# A nanobody interface on sirohydrochlorin cobaltochelatase

A lone tryptophan stands out in the site examined here, on sirohydrochlorin cobaltochelatase from Bacillales. The site also holds several histidines, glutamates and other aromatic residues, spread over helices and loops. All structures were modelled, and every effect on binding came from calculation rather than experiment.

Target sequence, possibly one domain of the enzyme: MAQRGVLVIAHGSSKPEWVQLVDDAVSRVRLDLPVEVGYLEMVPGRAIVDAIQSLRRRGVDEIIAVPLFVSSGSTHIEEIGYFLGVIAKPRLSFEEKPIPLEIPVHYTPAMDGHPLIGEIVTERARKLSQRPEEEVVVLVGHGSEVPGFREKWEEGANQLAAQVQRALGFRQAVYASLHPDHLHEVVRTWSAQHRVLVLPLFLSEGYFTKKVIPSKLAGLEYVYSGETYLPHPLISRWIEEMVRDAIGQSRRAPSAATQ

Starting nanobody: QVKLQESGGGLVQPGGSLRLSCASSVPVSSLSVMGWYRQAPGKQRELVAGITRRGTKYYADSVKGRFTISRDDAKNTVFLQMNSLTTEDTAVYYCNAGENYGGAYLYYWGQGTQVTVSS

Computed backbone of the complex, before any changes:
């Protein structure tokens, strides 16, 4: 019988605090399976290949790879899937060959508009709201200027906006990207007549939530705490849910991960 | 602060080739992504090609097989080799670099170099 293991993949950062938030969330994952974290870059000794080797030393011979990324609109999602050998028809052309893995890999969706992520965003919105029927939520995300990837950002973010609006009865909830740069104009438009709540679609606090977003909104009236997805226990629950879904899908559709 | 300087643009006939260069004020190996975008008159800026710190290279579908991105760490330079050019490739080409902040990128842009494909 195959021994499954979980590979949680995150971007990585030179900031230890960023890495600690991810490690803490992963440490709280409750699965009866080996779990390791692999970082795409900037965390020496803890790259994706190092995490795979650690899983293999623990007897793992089938991997469920969970990309801890806000959106499927990141080109890194496709890059990672390509190098793990689980994307047959990438949108981008890659020159380098995939990692020569000799075990099955199942690659889960990113966070996107998942209902558990919607609960986090709703919780953040509730903290800022006073009279939701008179307020507009603006969800700000990194976005993408790359065709195909931009649309994936928009799809996931619009799903979150609909969930938040429905959950609390906001007058409107909309998405504004940083790439393309839509944030200032969207907030300026709505804030002319409504109290605007700005919520970041970001994994953790940092330069973008503390400096870039406020700078782009200079001179406008808005409500903003800068709270992000992490820390939150539902991130650990989201990882668990992705793993459970992948196990169920592998039993029904075995062809996706072995290319 | 990252500063980027493009060179190598010019006028070329359809079917011709050009090589663009982008010099960086910091080691290119320290940037999480570098790449090329282009903007034709009246159009939105669009991705052409990118190269990651890990050396991964990717391309827009419209230039697939015709353009090649490369990096020379010793020269702190990223190159775009453009072959089989058509009039649809006429644009200002911008070098771009991304500095990683927790999975989000702060982008830096060069001034641009004009490429004109005309018979």
């Amino acid at each position: 019988m195959a021994q499954r293991g979980v590979l949680v993949i995150a971007h990585g950062s030179s900031k230890p605090e960023w890495v600690q938030l991810v490690d803490d969330a992963v440490s709280r994952v409750r699965l009866d399976l080996p779990v390791e974290v692999g970082y795409l870059e900037m965390v020496p000794g803890r790259a994706i290949v190092d995490a795979i080797q650690s899983l293999r030393r623990r007897g793992v011979d089938e991997i469920i790879a969970v990309p801890l990324f806000v959106s499927s609109g990141s080109t890194h999602i496709e890059e990672i899937g390509y190098f793990l050998g689980v994307i047959a028809k990438p949108r981008l052309s890659f020159e380098e060959k995939p990692i020569p893995l000799e075990i099955p890999v199942h690659y889960t969706p990113a966070m996107d508009g998942h209902p558990l992520i919607g609960e986090i965003v709703t919780e953040r919105a509730r903290k800022l709201s006073q009279r939701p029927e008179e307020e507009v939520v603006v969800l700000v995300g990194h976005g993408s200027e790359v065709p195909g990837f931009r649309e994936k950002w928009e799809e996931g973010a619009n799903q979150l906006a609909a969930q938040v609006q429905r959950a609390l009865g906001f007058r409107q909830a909309v998405y504004a990207s940083l790439h393309p740069d839509h944030l200032h104009e969207v907030v300026r438009t709505w804030s002319a007549q409504h109290r605007v709540l700005v919520l970041p679609l970001f994994l953790s606090e940092g330069y973008f939530t503390k400096k870039v977003i406020p700078s782009k909104l200079a001179g406008l009236e808005y409500v903003y705490s800068g709270e992000t997805y992490l820390p939150h226990p539902l991130i650990s629950r989201w990882i668990e849910e992705m793993v459970r879904d992948a196990i169920g899908q592998s039993r029904r559709a075995p062809s996706a991960a072995t290319q | 602060q990252v500063k980027l300087q493009e060179s190598g643009g010019g006028l070329v006939q359809p079917g011709g080739s050009l090589r663009l260069s982008c010099a960086s004020s910091v080691p290119v190996s320290s940037l999480s992504v570098m790449g090329w975008y282009r903007q034709a008159p009246g159009k939105q800026r669009e991705l052409v090609a990118g190269i990651t710190r890990r050396g991964t290279k990717y391309y827009a579908d419209s230039v697939k097989g015709r353009f090649t991105i490369s990096r020379d760490d010793a020269k702190n330079t990223v190159f775009l080799q453009m072959n089989s050019l058509t009039t649809e490739d006429t644009a200002v080409y911008y070098c771009n670099a991304g500095e990683n902040y927790g999975g989000a990128y702060l982008y830096y842009w060069g001034q641009g170099t004009q490429v004109t494909v005309s018979s």

Numbering is sequential along each chain and follows no antibody scheme. At each step, a script introduced mutations into the parent, the best design up to that point.

## Contacts around Glu41, Glu79 and Tyr207

The first step, S32I+T52L, replaced the binder's Ser32 in CDR1, hydrogen-bonded to target Glu41, and Thr52 in CDR2, which grazed target Glu79. Predicted affinity decreased sharply, and the parent was retained. No reliable pose emerged, perhaps because larger hydrocarbon side chains sat poorly beside these carboxylates.

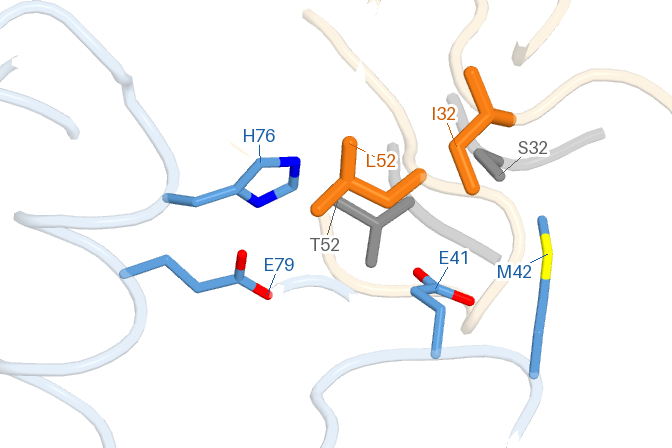
S32I+T52L near Glu41 and Glu79, with old side chains in gray, new ones in orange and target residues in blue. In every panel, a dashed line is a polar contact in that particular model; some don't hold up in repeat predictions, and the text doesn't count them.

T52N+Y105T+L106E altered Thr52 together with two CDR3 residues: Tyr105, which lay against and hydrogen-bonded to target His11 and His76, and Leu106, which rested on target Phe208. The variant was predicted to bind better and became the parent. Asn52 hydrogen-bonded to Glu79 and Glu106 to target Tyr207, while Thr105 kept only the backbone bond to target His142. The binder's Arg53 also gained a salt bridge to Glu41, although Ser32 lost its bond there. The added polar pairings plausibly outweighed the lost packing, but no single mutation could be credited.

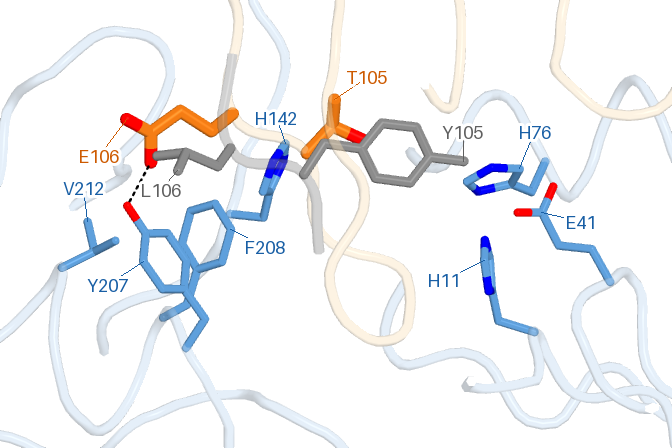
Y105T+L106E among target His11, His76, His142, Tyr207 and Phe208.

R54L+E106D changed CDR2 Arg54, which lay against target Leu40 and formed salt bridges with Glu41 and Glu79, and shortened the binder's partner for Tyr207. The pair was predicted to be severely damaging and was discarded. There was no dependable pose to inspect, but leucine cannot compensate the acidic charges, and aspartate may have fallen short of the tyrosine.

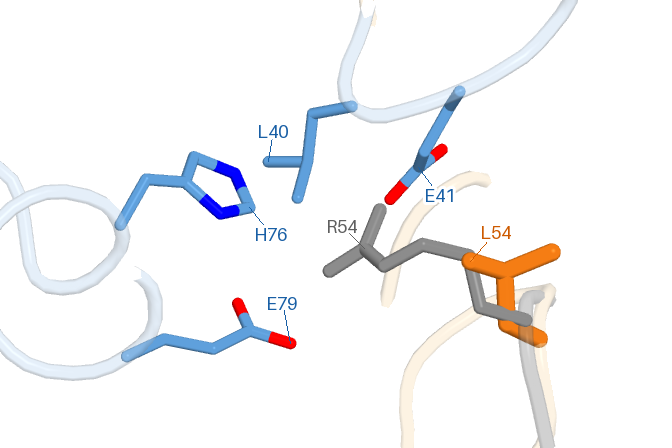
R54L beside target Leu40, Glu41 and Glu79.

## The CDR2 flank and the CDR3 tip

In the parent, CDR2 Tyr59 hydrogen-bonded to target Glu95 and the backbone of Ser93, while CDR3 Gly103 brushed His11 and His76. With Y59W+G103I, predicted affinity was essentially unchanged, so the parent stayed. The pose shifted, placing Trp59 against Ser93 and Ile103 against His142 and Phe208. New packing apparently balanced the hydrogen bonds surrendered along CDR2.

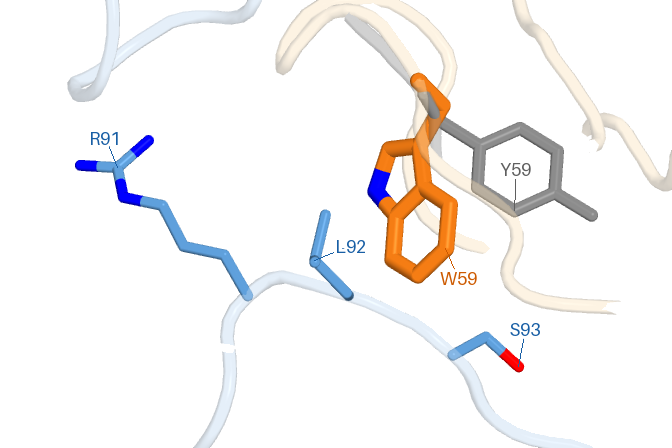
Y59W near target Arg91, Leu92 and Ser93, with the old binder superimposed on the new pose.

R53A+Y101W removed the CDR2 arginine paired with Glu41 and enlarged CDR3 Tyr101, which leaned on Tyr207 and Phe208. Predicted affinity was much lower, and neither mutation was kept. Ala53 scarcely reached Glu41, Trp101 retained only Tyr207, and the binder's Lys57 lost its salt bridge to Glu95. Weaker charge pairing was a likely contributor.

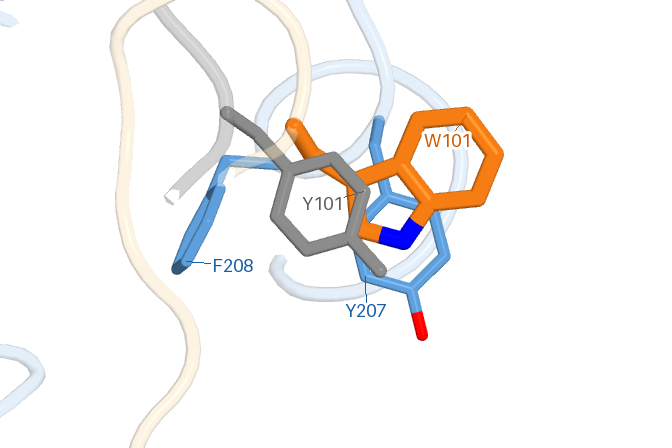
Y101W beside target Tyr207 and Phe208.

R54Y+Y58R+G102T involved Arg54 at the two glutamates, CDR2 Tyr58 on target Leu92 and Phe94, and CDR3 Gly102, lightly touching target His11, Gly12 and Trp18. This variant was predicted to bind far worse and was set aside. Its placement was uncertain. Removing a charge from acidic surroundings while adding one at a hydrophobic patch could explain the result.

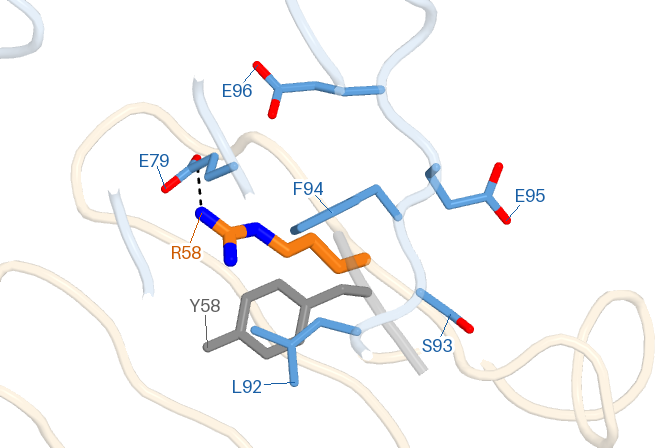
Y58R alongside target Leu92, Ser93, Phe94 and Glu95.

The next step, T56R+Y59E, replaced CDR2 Thr56, which hydrogen-bonded to Glu79 and touched Phe94, and Tyr59, the partner of Ser93 and Glu95. A large decrease in predicted affinity left the parent in place. Modelling produced no convincing complex. Arginine may have been too bulky for the threonine's niche, and Glu59 may have been repelled by Glu95.

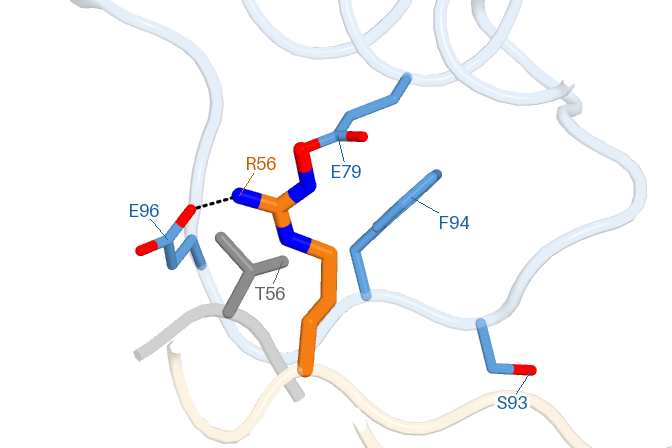
T56R near target Glu79, Phe94 and Glu96.

## The serine loop and the hydrophobic patches

V33I+Y101E combined a CDR1 position that had no steady target contact with the tyrosine lying on Tyr207 and Phe208. Predicted affinity increased, and both mutations were carried forward. Glu101 hydrogen-bonded to target Ser13 and Ser14, including the Ser14 backbone, while Glu106 picked up contact with Phe208. A carboxylate accepts bonds readily from hydroxyls and backbone amides, making Glu101 the likelier cause. Ile33 still made no steady contact, though an indirect effect remained possible.

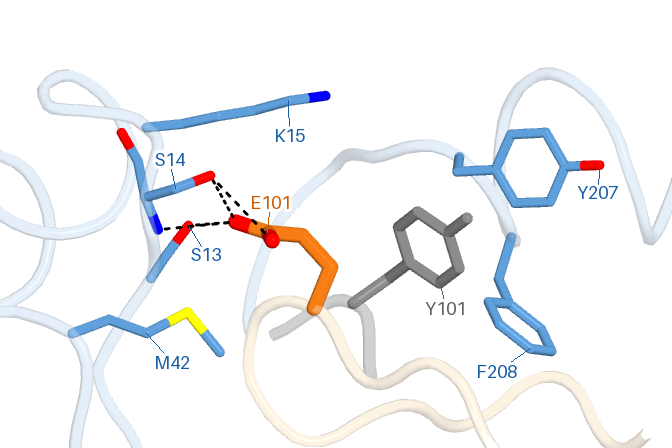
Y101E between target Ser13, Ser14, Tyr207 and Phe208.

K57R+Y58R+Y59R rewrote the CDR2 stretch in which Lys57 bonded to target Glu95 and Glu96, Tyr58 covered Leu92 and Phe94, and Tyr59 bonded to Ser93 and Glu95. The change was predicted to be highly damaging and was dropped. Arg57 added a salt bridge to Glu96 and Arg59 one to Glu95, but Arg58 lost Leu92 and Thr56 let go of Glu79. The extra ion pairs seemingly could not repay those losses.

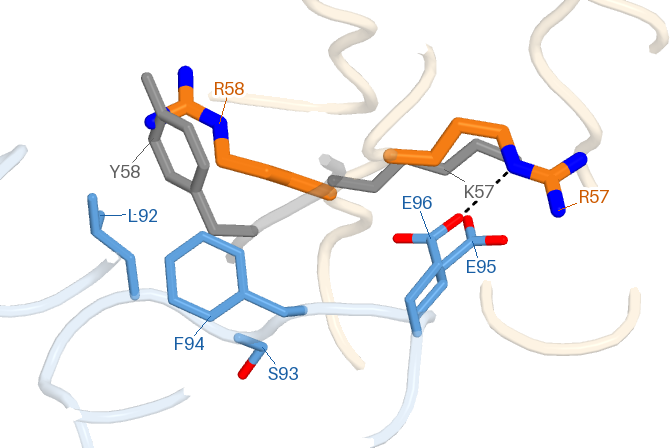
K57R+Y58R along target Leu92, Phe94, Glu95 and Glu96.

Y58F+E101V removed the hydroxyl from the ring on Leu92 and Phe94, and the carboxylate bonded to Ser13 and Ser14. Predicted affinity fell steeply, so the parent was kept. Phe58 preserved the tyrosine's packing, whereas Val101 left the serines for Tyr207. The lost hydrogen bonds at position 101 were therefore the more probable cause.

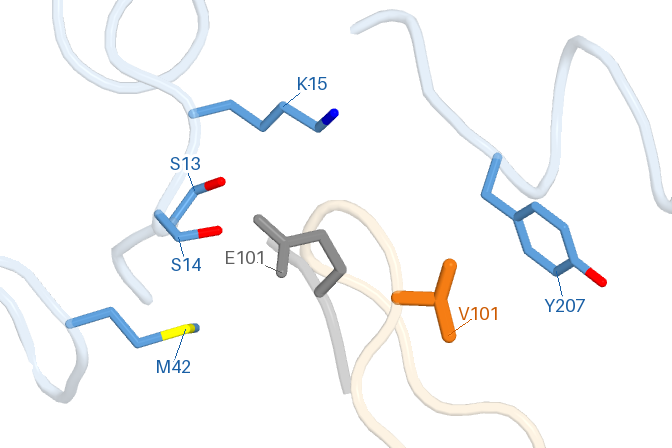
E101V near target Ser13, Ser14 and Tyr207.

In CDR3, Ala104 sat against target Phe202 and Phe208, and Tyr107 against target His179. A104N+Y107F was predicted to be tolerated, without a gain that would displace the parent. Asn104 additionally reached His142 and Phe107 stayed on His179, while Glu106 slipped off Phe208. The Tyr107 hydroxyl thus appeared dispensable.

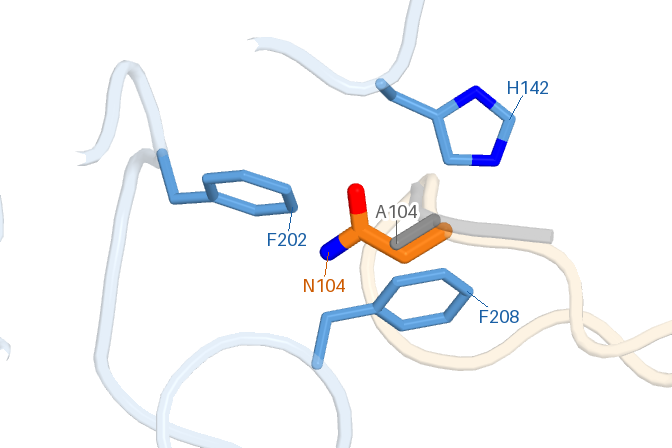
A104N among target His142, Phe202 and Phe208.

## The surroundings of His11 and Glu41

R53G+G102D changed Arg53, salt-bridged to Glu41, and Gly102, which skimmed Trp18 and the target loop from His11 to Ser13. The design was predicted to bind much worse and went no further. Asp102 formed a salt bridge with target Lys15 and hydrogen bonds involving Trp18 and Tyr207. However, Gly53 made no steady contact, Thr56 lost Glu79, and Lys57 lost its salt bridge to Glu95. Disruption of CDR2 probably outweighed the local gains.

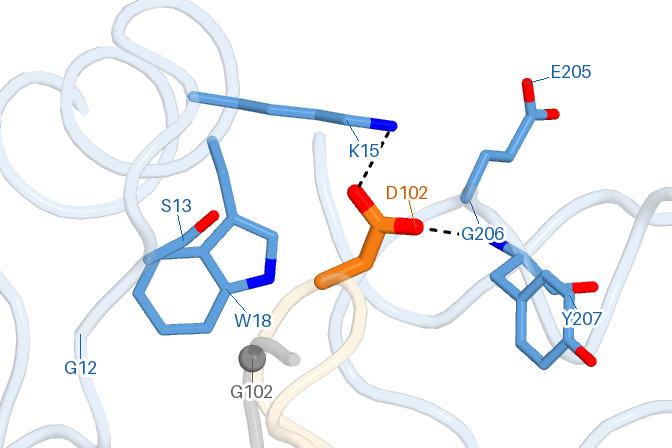
G102D near target Lys15, Trp18, Gly206 and Tyr207.

R53N+G103R exchanged the same arginine, along with the glycine in slight contact with His11 and Gly12. Predicted affinity was lower, and the parent remained. Asn53 still hydrogen-bonded to Glu41 and Arg103 lay against His11, but the pose moved and Glu101 lost its bonds to the serines. Accommodating the long arginine may have displaced CDR3.

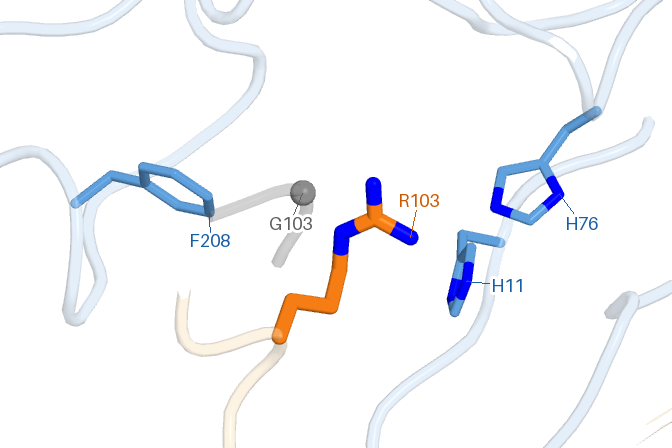
G103R near target His11, His76 and Phe208, with the old binder superimposed on the new pose.

Y59D+N100D placed acids at Tyr59, bonded to Ser93 and Glu95, and at CDR3 Asn100, bonded to His11. The combination was predicted to be advantageous and was adopted. Asp59 made a backbone hydrogen bond with target Arg91, Asp100 kept the bond to His11, and the Gly103 backbone gained one to that histidine. Closer engagement of His11 and Arg91 may have helped, although the contacts did not fully explain the gain, since Asp100 also lay near the like charge of Glu41.

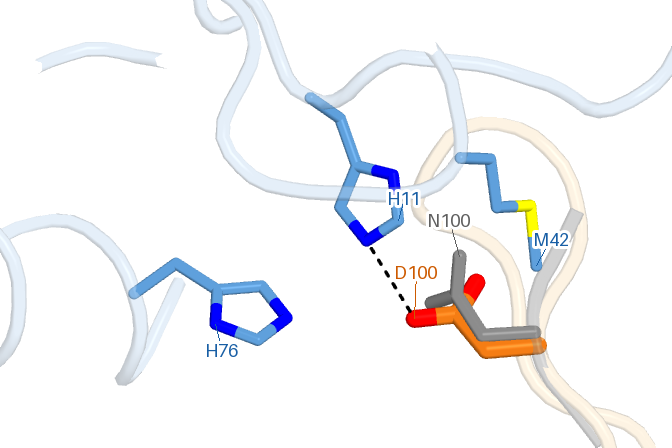
N100D beside target His11, Met42 and His76.

R54N+D59N neutralized Arg54, which now touched target Phe83 as well as Leu40, Glu41 and Glu79, and Asp59, the neighbor of Arg91. Predicted affinity decreased greatly, and the variant was rejected. As with leucine and tyrosine at position 54, no trustworthy pose was found. This recurrence implicated the missing arginine, although it was never replaced alone.

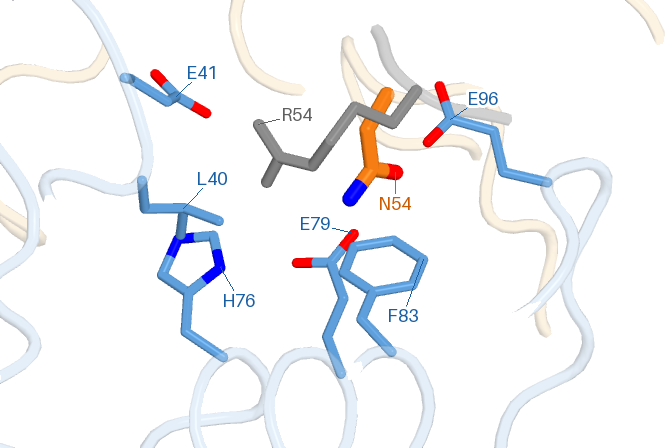
R54N near target Leu40, Glu41, Glu79 and Phe83, with the variant superimposed on the earlier design's pose.

## The interface as a whole

The best design carried V33I+T52N+Y59D+N100D+Y101E+Y105T+L106E. It was predicted to bind far better than the starting nanobody, through a confidently modelled interface.

Final nanobody: QVKLQESGGGLVQPGGSLRLSCASSVPVSSLSIMGWYRQAPGKQRELVAGINRRGTKYDADSVKGRFTISRDDAKNTVFLQMNSLTTEDTAVYYCNAGEDEGGATEYYWGQGTQVTVSS

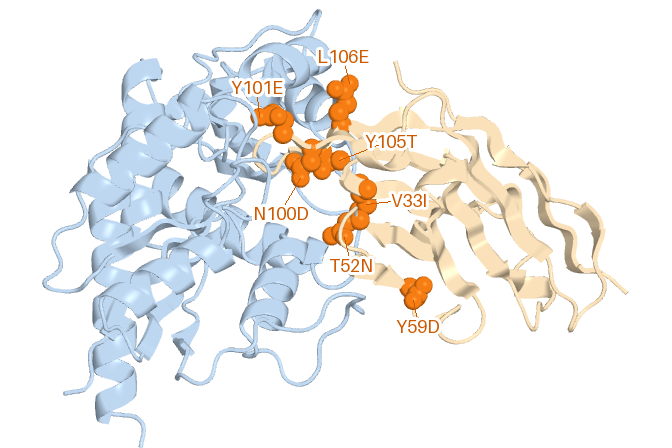
The final complex, with the target in pale blue, the binder in pale orange and the side chains that differ from the start as orange spheres.

In CDR2, the predictions favored Arg54 between target Glu41 and Glu79, small hydrogen-bonding side chains at positions 52 and 56 facing Glu79, and an aromatic ring at 58 on the Leu92 patch. Arg53 also seemed worth keeping, as every variant lacking it fared worse, though it was not among the final contacts. Target Arg91 paired with the backbone of binder Asp59 and with the framework's Asp61.

In CDR3, they favored acidic hydrogen-bond acceptors: Asp100 at target His11, Glu101 at Ser13 and Ser14, and Glu106 at Tyr207. Small residues at 102 to 105 and a ring at 107, against His179, completed the preferred surface.

With the caution that mutations were always tested in combination, the predictions argued against neutral replacements for Arg54, hydrophobic residues at 52 or 101, arginine at 56, 58 or 103, and new salt bridges gained at the expense of the contacts with Glu79.